The binder covers a helical stretch of its target, an antibiotic biosynthesis monooxygenase from Massilia, along with neighbouring loops and strands. It is an antibody Fv, with residues numbered sequentially along each chain.

Target: MTGTAFIITFTTRPEAASDFRAMLENLKRDLPAVAGCRGVSIFRAKDDPAVFTLVEQWDSEQAHKAHIDRLTGSGGWDAIAACLLEPPSGRYVSQL

Starting binder: VH: EVQLVQSGPELKKPGASVKVSCKASGYSIQLYGTNWVRQAPGQGLEWMGWIIAFMFHTTYADDFKGRFVFSLDTSVSTAYLQISSLKAEDTAVYYCERNLPESNWGQGTLVTVSS VL: DIQVTQSPSSLSASVGDRVTITCITSTDTDNPFNWYQQKPGKVPKLLISGATTLQPGVPSRFSGSGSGTDFTLTISSLQPEDVATYYCLQFIDSILTFGQGTKVEIK

Modelled complex:
């Protein structure tokens, strides 16, 4: 079945950027093992060390939403949110 | 300080609709999820589901798929629960709750459905 | 379907007694297992997250233990202000499920 991609950009508080980067390095290692995840690519803005973009590959939108539910229910999302300056921007995308 | 302030009690007839509001202050409703919990008179707590604004993602527990709709208006930092086609068994206190390690609950909204 | 069975449904104990409340889940879970307290006429309050993590401001007489399918809330020395209904909450497969509740009273 055709998978789906999710692109999301986080902007952290400047003082949290280093901790957030460390969190993302753990995520890069762990996310591919999550049910329905095919992989992740993580980027940091060259002009702003507090801005990070993830491109995640999933089996389906449902698989990604289930992951978000688990992250939220476990308190993992709260740890991410505590680092952020503003709400992240995310969307499902198709590869052209 | 984090606060969740809910709309006042509602008295409705079967078949009507109700919209309960939950105004958040002290945090970004776009950044943190909002849970909805029901408690019928003399009964336990029932998780109804949650809504996560930045993802436009809503999850409903099985018993609450259909007539129950969660929504957000981020411009006024308010979450909503709408219940359509009200039934007598919908009589309950409805709570909103912020999805954080430190629990913050609205004061509850009593919805009474009677003929 | 996820089931959470909480026991006992009610109990009555003396001040200073050790109180134990158990939740058994139908599914082994790696996800957090939370405990809530609801005092009469009040909104619920989170006591313990992740089965064992005591929330700020919660007295140390409260503790949580367990893993897999069996989880326990313990009050090491019951106090008058602990009169409440206690609920466990399990997260699995995008669904949260409360236990039926345990009403705790003082003799």
């Amino acid at each position: 079945m055709t998978g789906t991609a999710f692109i999301i950009t986080f902007t952290t508080r400047p003082e949290a950027a280093s901790d957030f980067r460390a969190m993302l390095e753990n995520l890069k290692r762990d996310l591919p093992a999550v049910a329905g995840c095919r992989g992740v690519s993580i980027f940091r803005a060259k002009d702003d060390p507090a801005v990070f973009t993830l491109v995640e590959q999933w089996d389906s939108e449902q698989a990604h939403k289930a992951h978000i539910d688990r992250l939220t229910g476990s308190g993992g999302w709260d740890a991410i949110a505590a680092c952020l300056l503003e709400p992240p921007s995310g969307r499902y995308v198709s590869q052209l | 300080e984090v606060q969740l302030v809910q709309s006042g009690p509602e008295l409705k007839k079967p078949g009507a609709s109700v919209k309960v509001s939950c105004k958040a202050s002290g945090y970004s409703i776009q950044l943190y999820g909002t849970n909805w919990v029901r408690q019928a008179p003399g009964q336990g707590l029932e998780w109804m589901g949650w809504i996560i604004a930045f993802m436009f993602h809503t999850t409903y527990a099985d018993d609450f798929k259909g007539r129950f709709v969660f929504s957000l208006d981020t411009s006024v930092s308010t979450a909503y629960l709408q219940i359509s086609s009200l039934k007598a068994e919908d009589t309950a206190v409805y709570y909103c709750e912020r999805n954080l390690p430190e629990s913050n609950w609205g004061q509850g909204t009593l919805v009474t459905v009677s003929s | 379907d996820i089931q959470v069975t909480q026991s006992p449904s009610s109990l009555s104990a003396s001040v200073g007694d050790r109180v134990t409340i158990t939740c058994i889940t139908s599914t082994d879970t790696d996800n957090p297992f939370n405990w809530y307290q609801q005092k009469p006429g009040k909104v619920p309050k989170l006591l313990i997250s992740g089965a064992t993590t005591l929330q700020p401001g919660v007295p140390s007489r409260f503790s949580g233990s367990g893993s897999g399918t069996d989880f326990t809330l313990t009050i090491s020395s019951l106090q008058p202000e602990d009169v409440a209904t206690y609920y466990c909450l399990q997260f699995i497969d995008s669904i949260l499920t409360f236990g039926q509740g345990t009403k705790v009273e003082i003799k």

Nothing here is measured: all structures and outcomes are computed predictions. Binder residues are marked heavy or light, and all others belong to the target. Each mutant is compared with the template, the best design so far.

Problem: Light P32, in CDR-L1, rests against S74. How would you rate light P32N?

Solution: Most likely harmful, so the template stays. The model cannot place this mutant with confidence. Asparagine may be a poor substitute for a ring that packs against the helix.

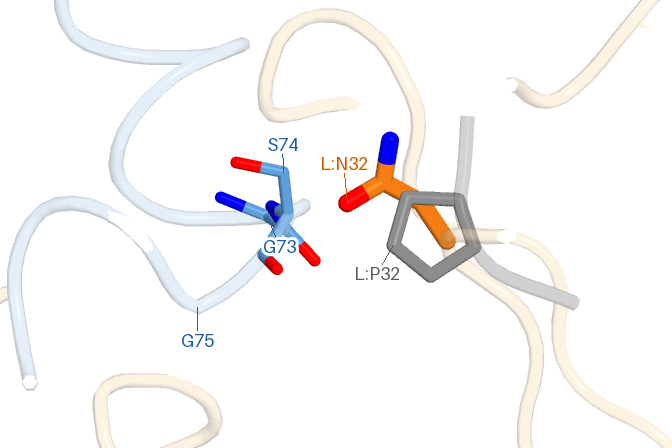
Light P32N near target G73, S74 and G75, overlaid on the earlier pose, with the old side chain gray, the new one orange and the target blue. Here and below, any dashes link polar atoms that lie close in one sampled model; the text follows the consensus of the predictions, so the two can differ.

Problem: Heavy N99, in CDR-H3, only grazes T72. What is your verdict on heavy N99R?

Solution: Very favourable; predicted binding rises sharply, and this becomes the template. Arginine lies against G73 and hydrogen-bonds to the backbone of T72 and G73. Its length probably lets it reach carbonyl oxygens exposed near the helix's end.

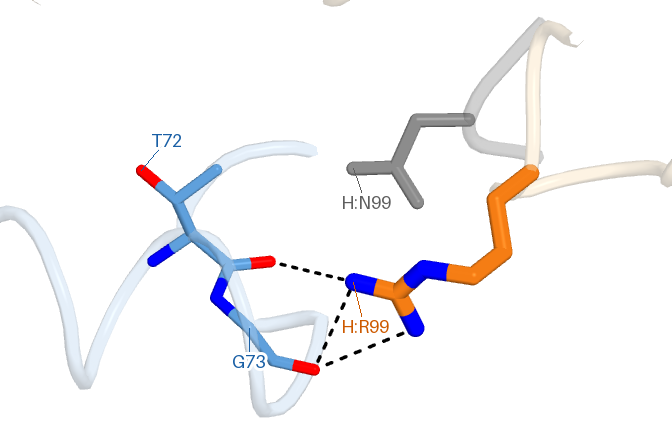
Heavy N99R with target T72 and G73, the old binder overlaid on the new pose.

Problem: Heavy Q30 in CDR-H1 touches P87, light P32 touches S74, and light S94 in CDR-L3 touches D69. Does heavy Q30E + light P32Y + light S94A attach better?

Solution: Yes, it is predicted to, and all three mutations carry forward. Each position keeps its partner, light A94 adds R70, and heavy G33 gains a backbone hydrogen bond to D78. The fit may be snugger overall, but no single mutation can take the credit.

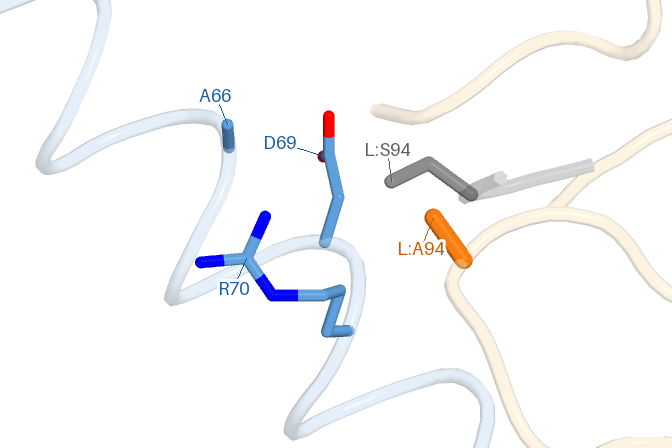
Light S94A with target A66, D69 and R70.

Problem: Heavy F54, in CDR-H2, sits among F6, I8, W77, P88 and G90. True or false: heavy F54A binds less tightly than the template.

Solution: True, predicted binding is far weaker, and the phenylalanine stays. No reliable pose emerges. Alanine's methyl group presumably leaves this greasy pocket largely empty.

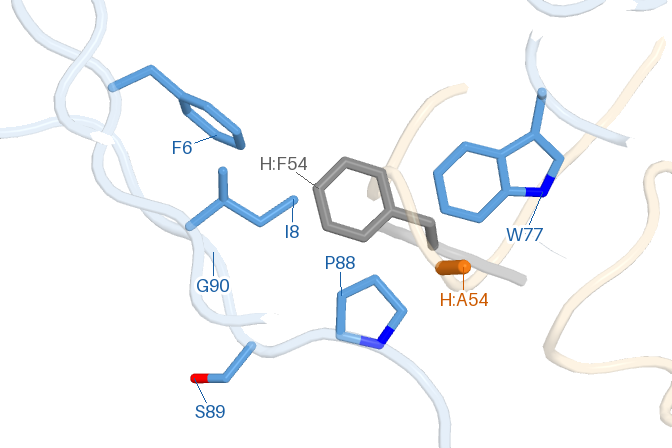
Heavy F54A with target F6, I8, W77, P88, S89 and G90.

Problem: Heavy H57, in CDR-H2, touches K65 and I68 and hydrogen-bonds to D69. Light Y32 meets S74, while light A94 meets D69 and R70. Rate heavy H57K + light Y32D + light A94S.

Solution: Most likely very harmful, and the mutant is dropped. Its position on the target is uncertain. Lysine might be repelled by K65, or aspartate might miss the packing a ring provides, but these effects cannot be separated.

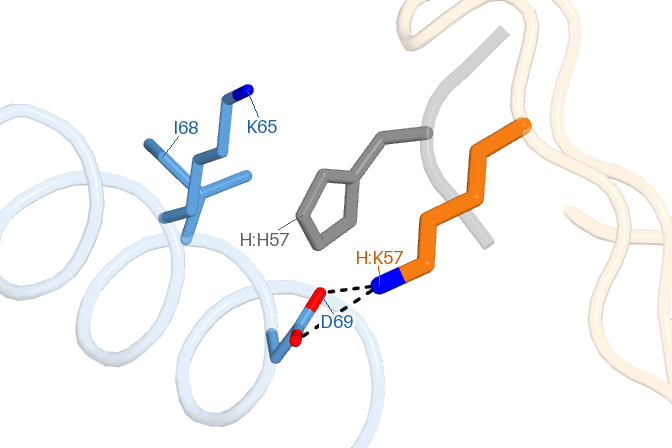
Heavy H57K with target K65, I68 and D69.

Problem: Light D93, in CDR-L3, lies against R70. What verdict does light D93E deserve?

Solution: Unfavourable; modelled binding falls, so aspartate stays. Glutamate only brushes R70, G73 and S74. The charge is unchanged, which suggests that the extra carbon spoils the fit.

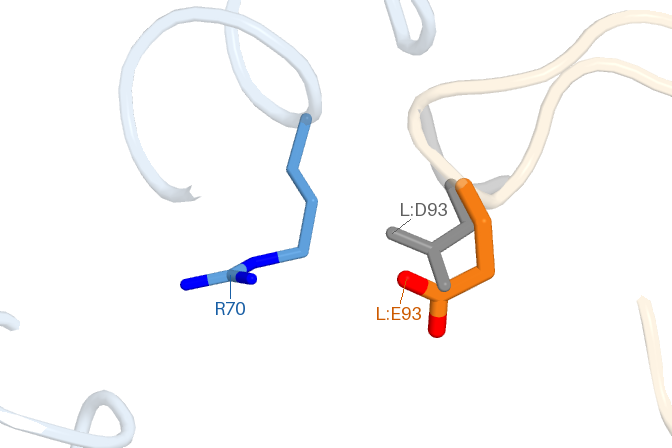
Light D93E with target R70.

Problem: Heavy E30 rests on P87. In CDR-L3, light I92 skims S74 and light L96 covers G73. Does heavy E30G + light I92L + light L96N improve attachment?

Solution: No, it is expected to attach less well and is set aside. Heavy G30 hardly reaches P87, and light L92 still only skims S74. Light N96 hydrogen-bonds to the G73 backbone, but heavy R99 loses its bond to T72 and light D93 leaves R70. The new bond apparently cannot offset the losses.

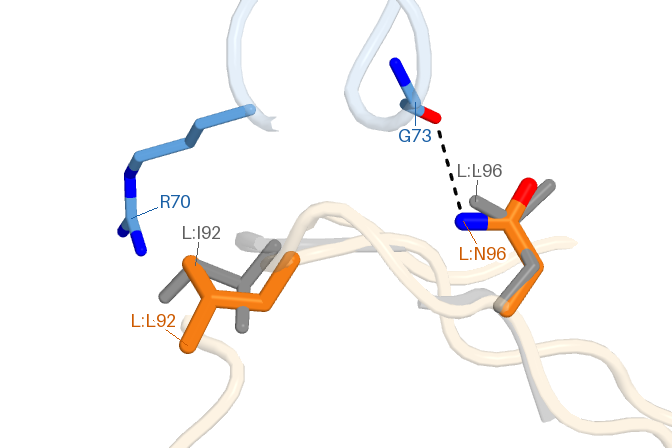
Light L96N + light I92L with target R70 and G73.

Problem: Heavy E30 touches P87. Heavy L31 contacts L84, E86 and P87, with a backbone hydrogen bond to W77, and heavy T59 hydrogen-bonds to D69. True or false: heavy E30D + heavy L31P + heavy T59S weakens binding.

Solution: False; predicted binding is roughly equal, and the template is unchanged. Heavy D30 keeps P87, while heavy S59 has no lasting contact. Heavy P31 preserves the W77 bond and settles against A81 and P88, so its nonpolar ring may stand in for leucine.

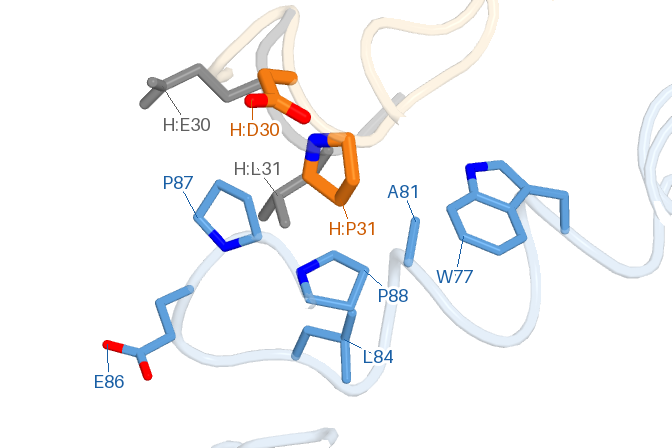
Heavy L31P + heavy E30D with target W77, A81, L84, E86, P87 and P88.

Problem: Light D93 still sits against R70. How would you rate light D93Q?

Solution: Harmful, most likely, and it is not kept. Like glutamate, glutamine makes only glancing contact with R70, G73 and S74. Both longer side chains fare worse, charged or not, so aspartate's short reach seems to matter.

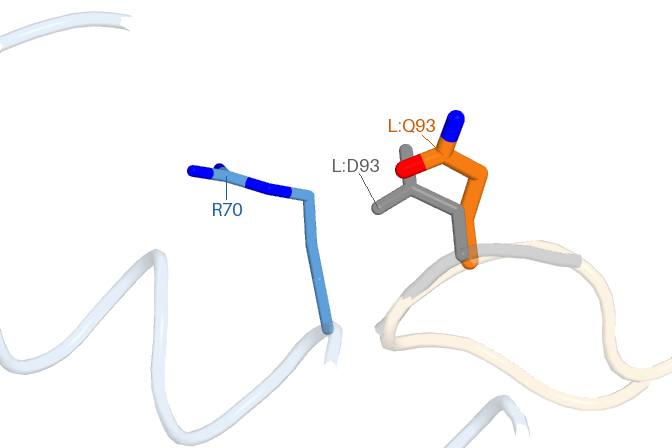
Light D93Q with target R70.

Problem: Light F91, in CDR-L3, presses against S74. What is your verdict on light F91L?

Solution: Strongly unfavourable; computed binding drops steeply, and the ring stays. Leucine scarcely meets G73 and S74, and both the heavy G33 bond to D78 and the light D93 contact with R70 disappear. Phenylalanine may brace both chains against the target.

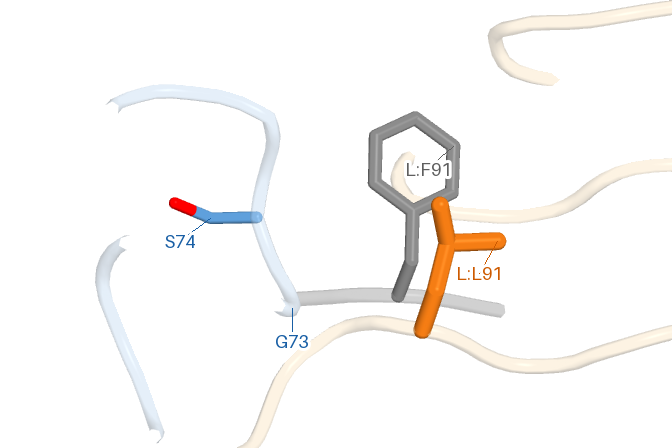
Light F91L with target G73 and S74.

Problem: Heavy L31, in CDR-H1, nestles against L84, E86 and P87 while its backbone bonds to W77. Does heavy L31N attach better?

Solution: No, it is predicted to attach far less well, so leucine remains. Asparagine merely grazes D78 and A81, and the W77 bond is gone. Since proline is tolerated in an earlier combination, nonpolar character probably matters more here than exact shape.

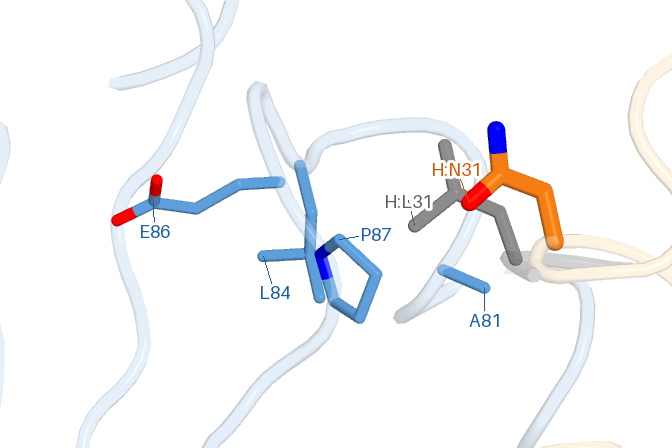
Heavy L31N with target A81, L84, E86 and P87.

Problem: Light A94 tucks against D69 and R70. True or false: light A94N binds less tightly than the template.

Solution: True, according to the prediction, and alanine is retained. Asparagine keeps D69 but loses R70. A larger, polar group may sit awkwardly this close to the helix.

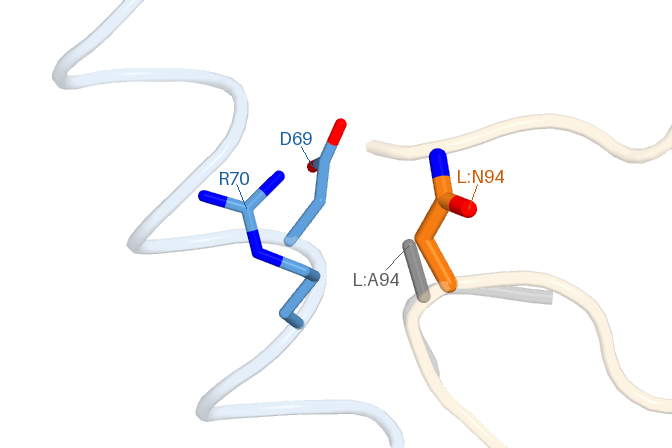
Light A94N with target D69 and R70.

Problem: Heavy Y32, in CDR-H1, lies across D78, A81 and A82. Rate heavy Y32D.

Solution: Very harmful, most likely, so the template stands. The model finds no convincing placement. Aspartate removes a broad surface suited to the alanines and brings negative charge near D78, and either could hurt.

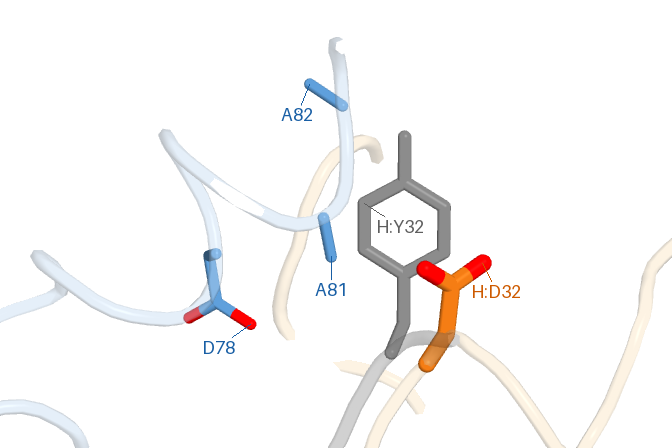
Heavy Y32D with target D78, A81 and A82.

Problem: Heavy G33, in CDR-H1, hydrogen-bonds to D78 through its backbone. What verdict would you give heavy G33S?

Solution: Favourable; predicted binding goes up, making this the template. Serine keeps the backbone bond and adds a side-chain bond to D78. A small hydroxyl suits a carboxylate, and the gain seems to outweigh the loss of heavy H57's bond to D69.

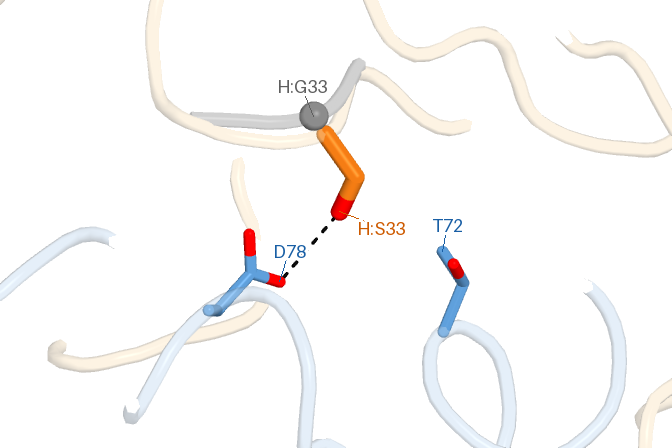
Heavy G33S with target T72 and D78.

Problem: In CDR-H2, heavy I52 touches W77 and heavy M55 touches F6 and Y92. Light L96 covers G73. Does heavy I52D + heavy M55W + light L96Q attach better?

Solution: No, modelled attachment is much poorer, and none of these is kept. There is no trustworthy pose to inspect. A charge buried beside W77, crowding by the new tryptophan or lost packing at G73 could each contribute.

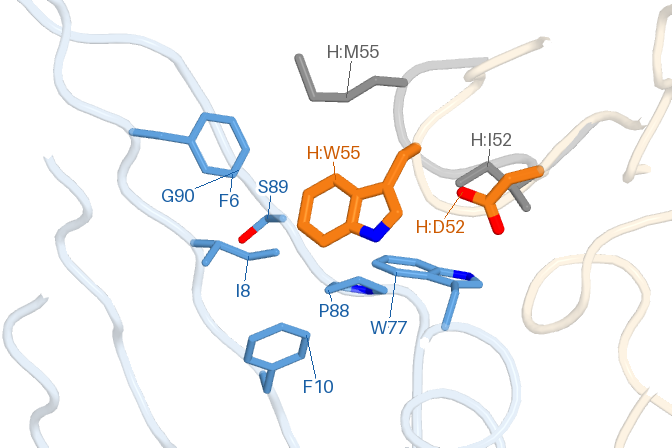
Heavy M55W + heavy I52D, overlaid on the earlier pose, with target F6, I8, F10, W77, P88, S89 and G90.

Problem: Heavy R99 hydrogen-bonds to the backbone of G73. True or false: heavy R99S loosens binding.

Solution: True, predicted binding is far weaker, and arginine stays. The model no longer settles on a pose. Like the original asparagine, serine is probably too short to reach that backbone.

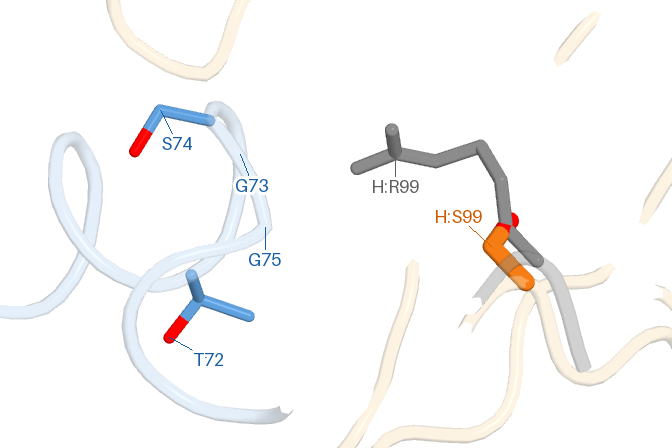
Heavy R99S with target T72, G73, S74 and G75.

The best design carries heavy Q30E + G33S + N99R and light P32Y + S94A. It has a confidently modelled interface and is predicted to bind far better than the starting antibody.

Final binder: VH: EVQLVQSGPELKKPGASVKVSCKASGYSIELYSTNWVRQAPGQGLEWMGWIIAFMFHTTYADDFKGRFVFSLDTSVSTAYLQISSLKAEDTAVYYCERRLPESNWGQGTLVTVSS VL: DIQVTQSPSSLSASVGDRVTITCITSTDTDNYFNWYQQKPGKVPKLLISGATTLQPGVPSRFSGSGSGTDFTLTISSLQPEDVATYYCLQFIDAILTFGQGTKVEIK

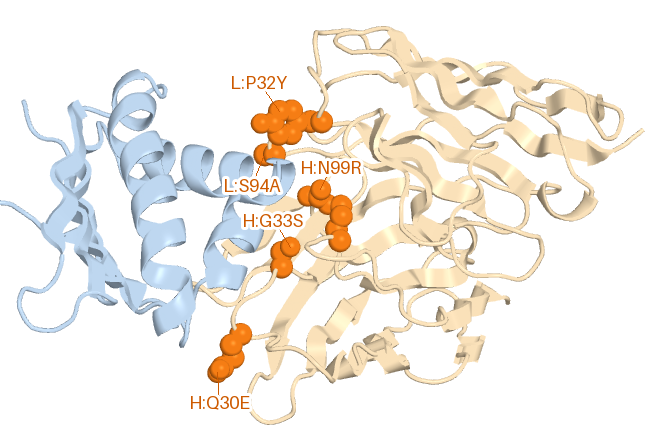
The final complex, with the target pale blue, the binder pale orange and side chains that differ from the start as orange spheres.

For this target, the predictions favour nonpolar packing combined with well-placed hydrogen bonds. The pocket formed by F6, I8, W77 and P88 wants a large hydrophobic group such as heavy F54, and the nearby loop suits a nonpolar residue at heavy 31. Aromatic rings at heavy 32 and light 91 cover the helical surface at A81 and S74.

On the polar side, the models prefer arginine at heavy 99 for the G73 backbone and serine at heavy 33 for D78. Near R70, they favour short side chains: aspartate at light 93 and alanine at light 94. They argue against shrinking the aromatic anchors or the arginine, lengthening light 93 or 94, and putting asparagine at heavy 31 or light 32, or aspartate at heavy 32.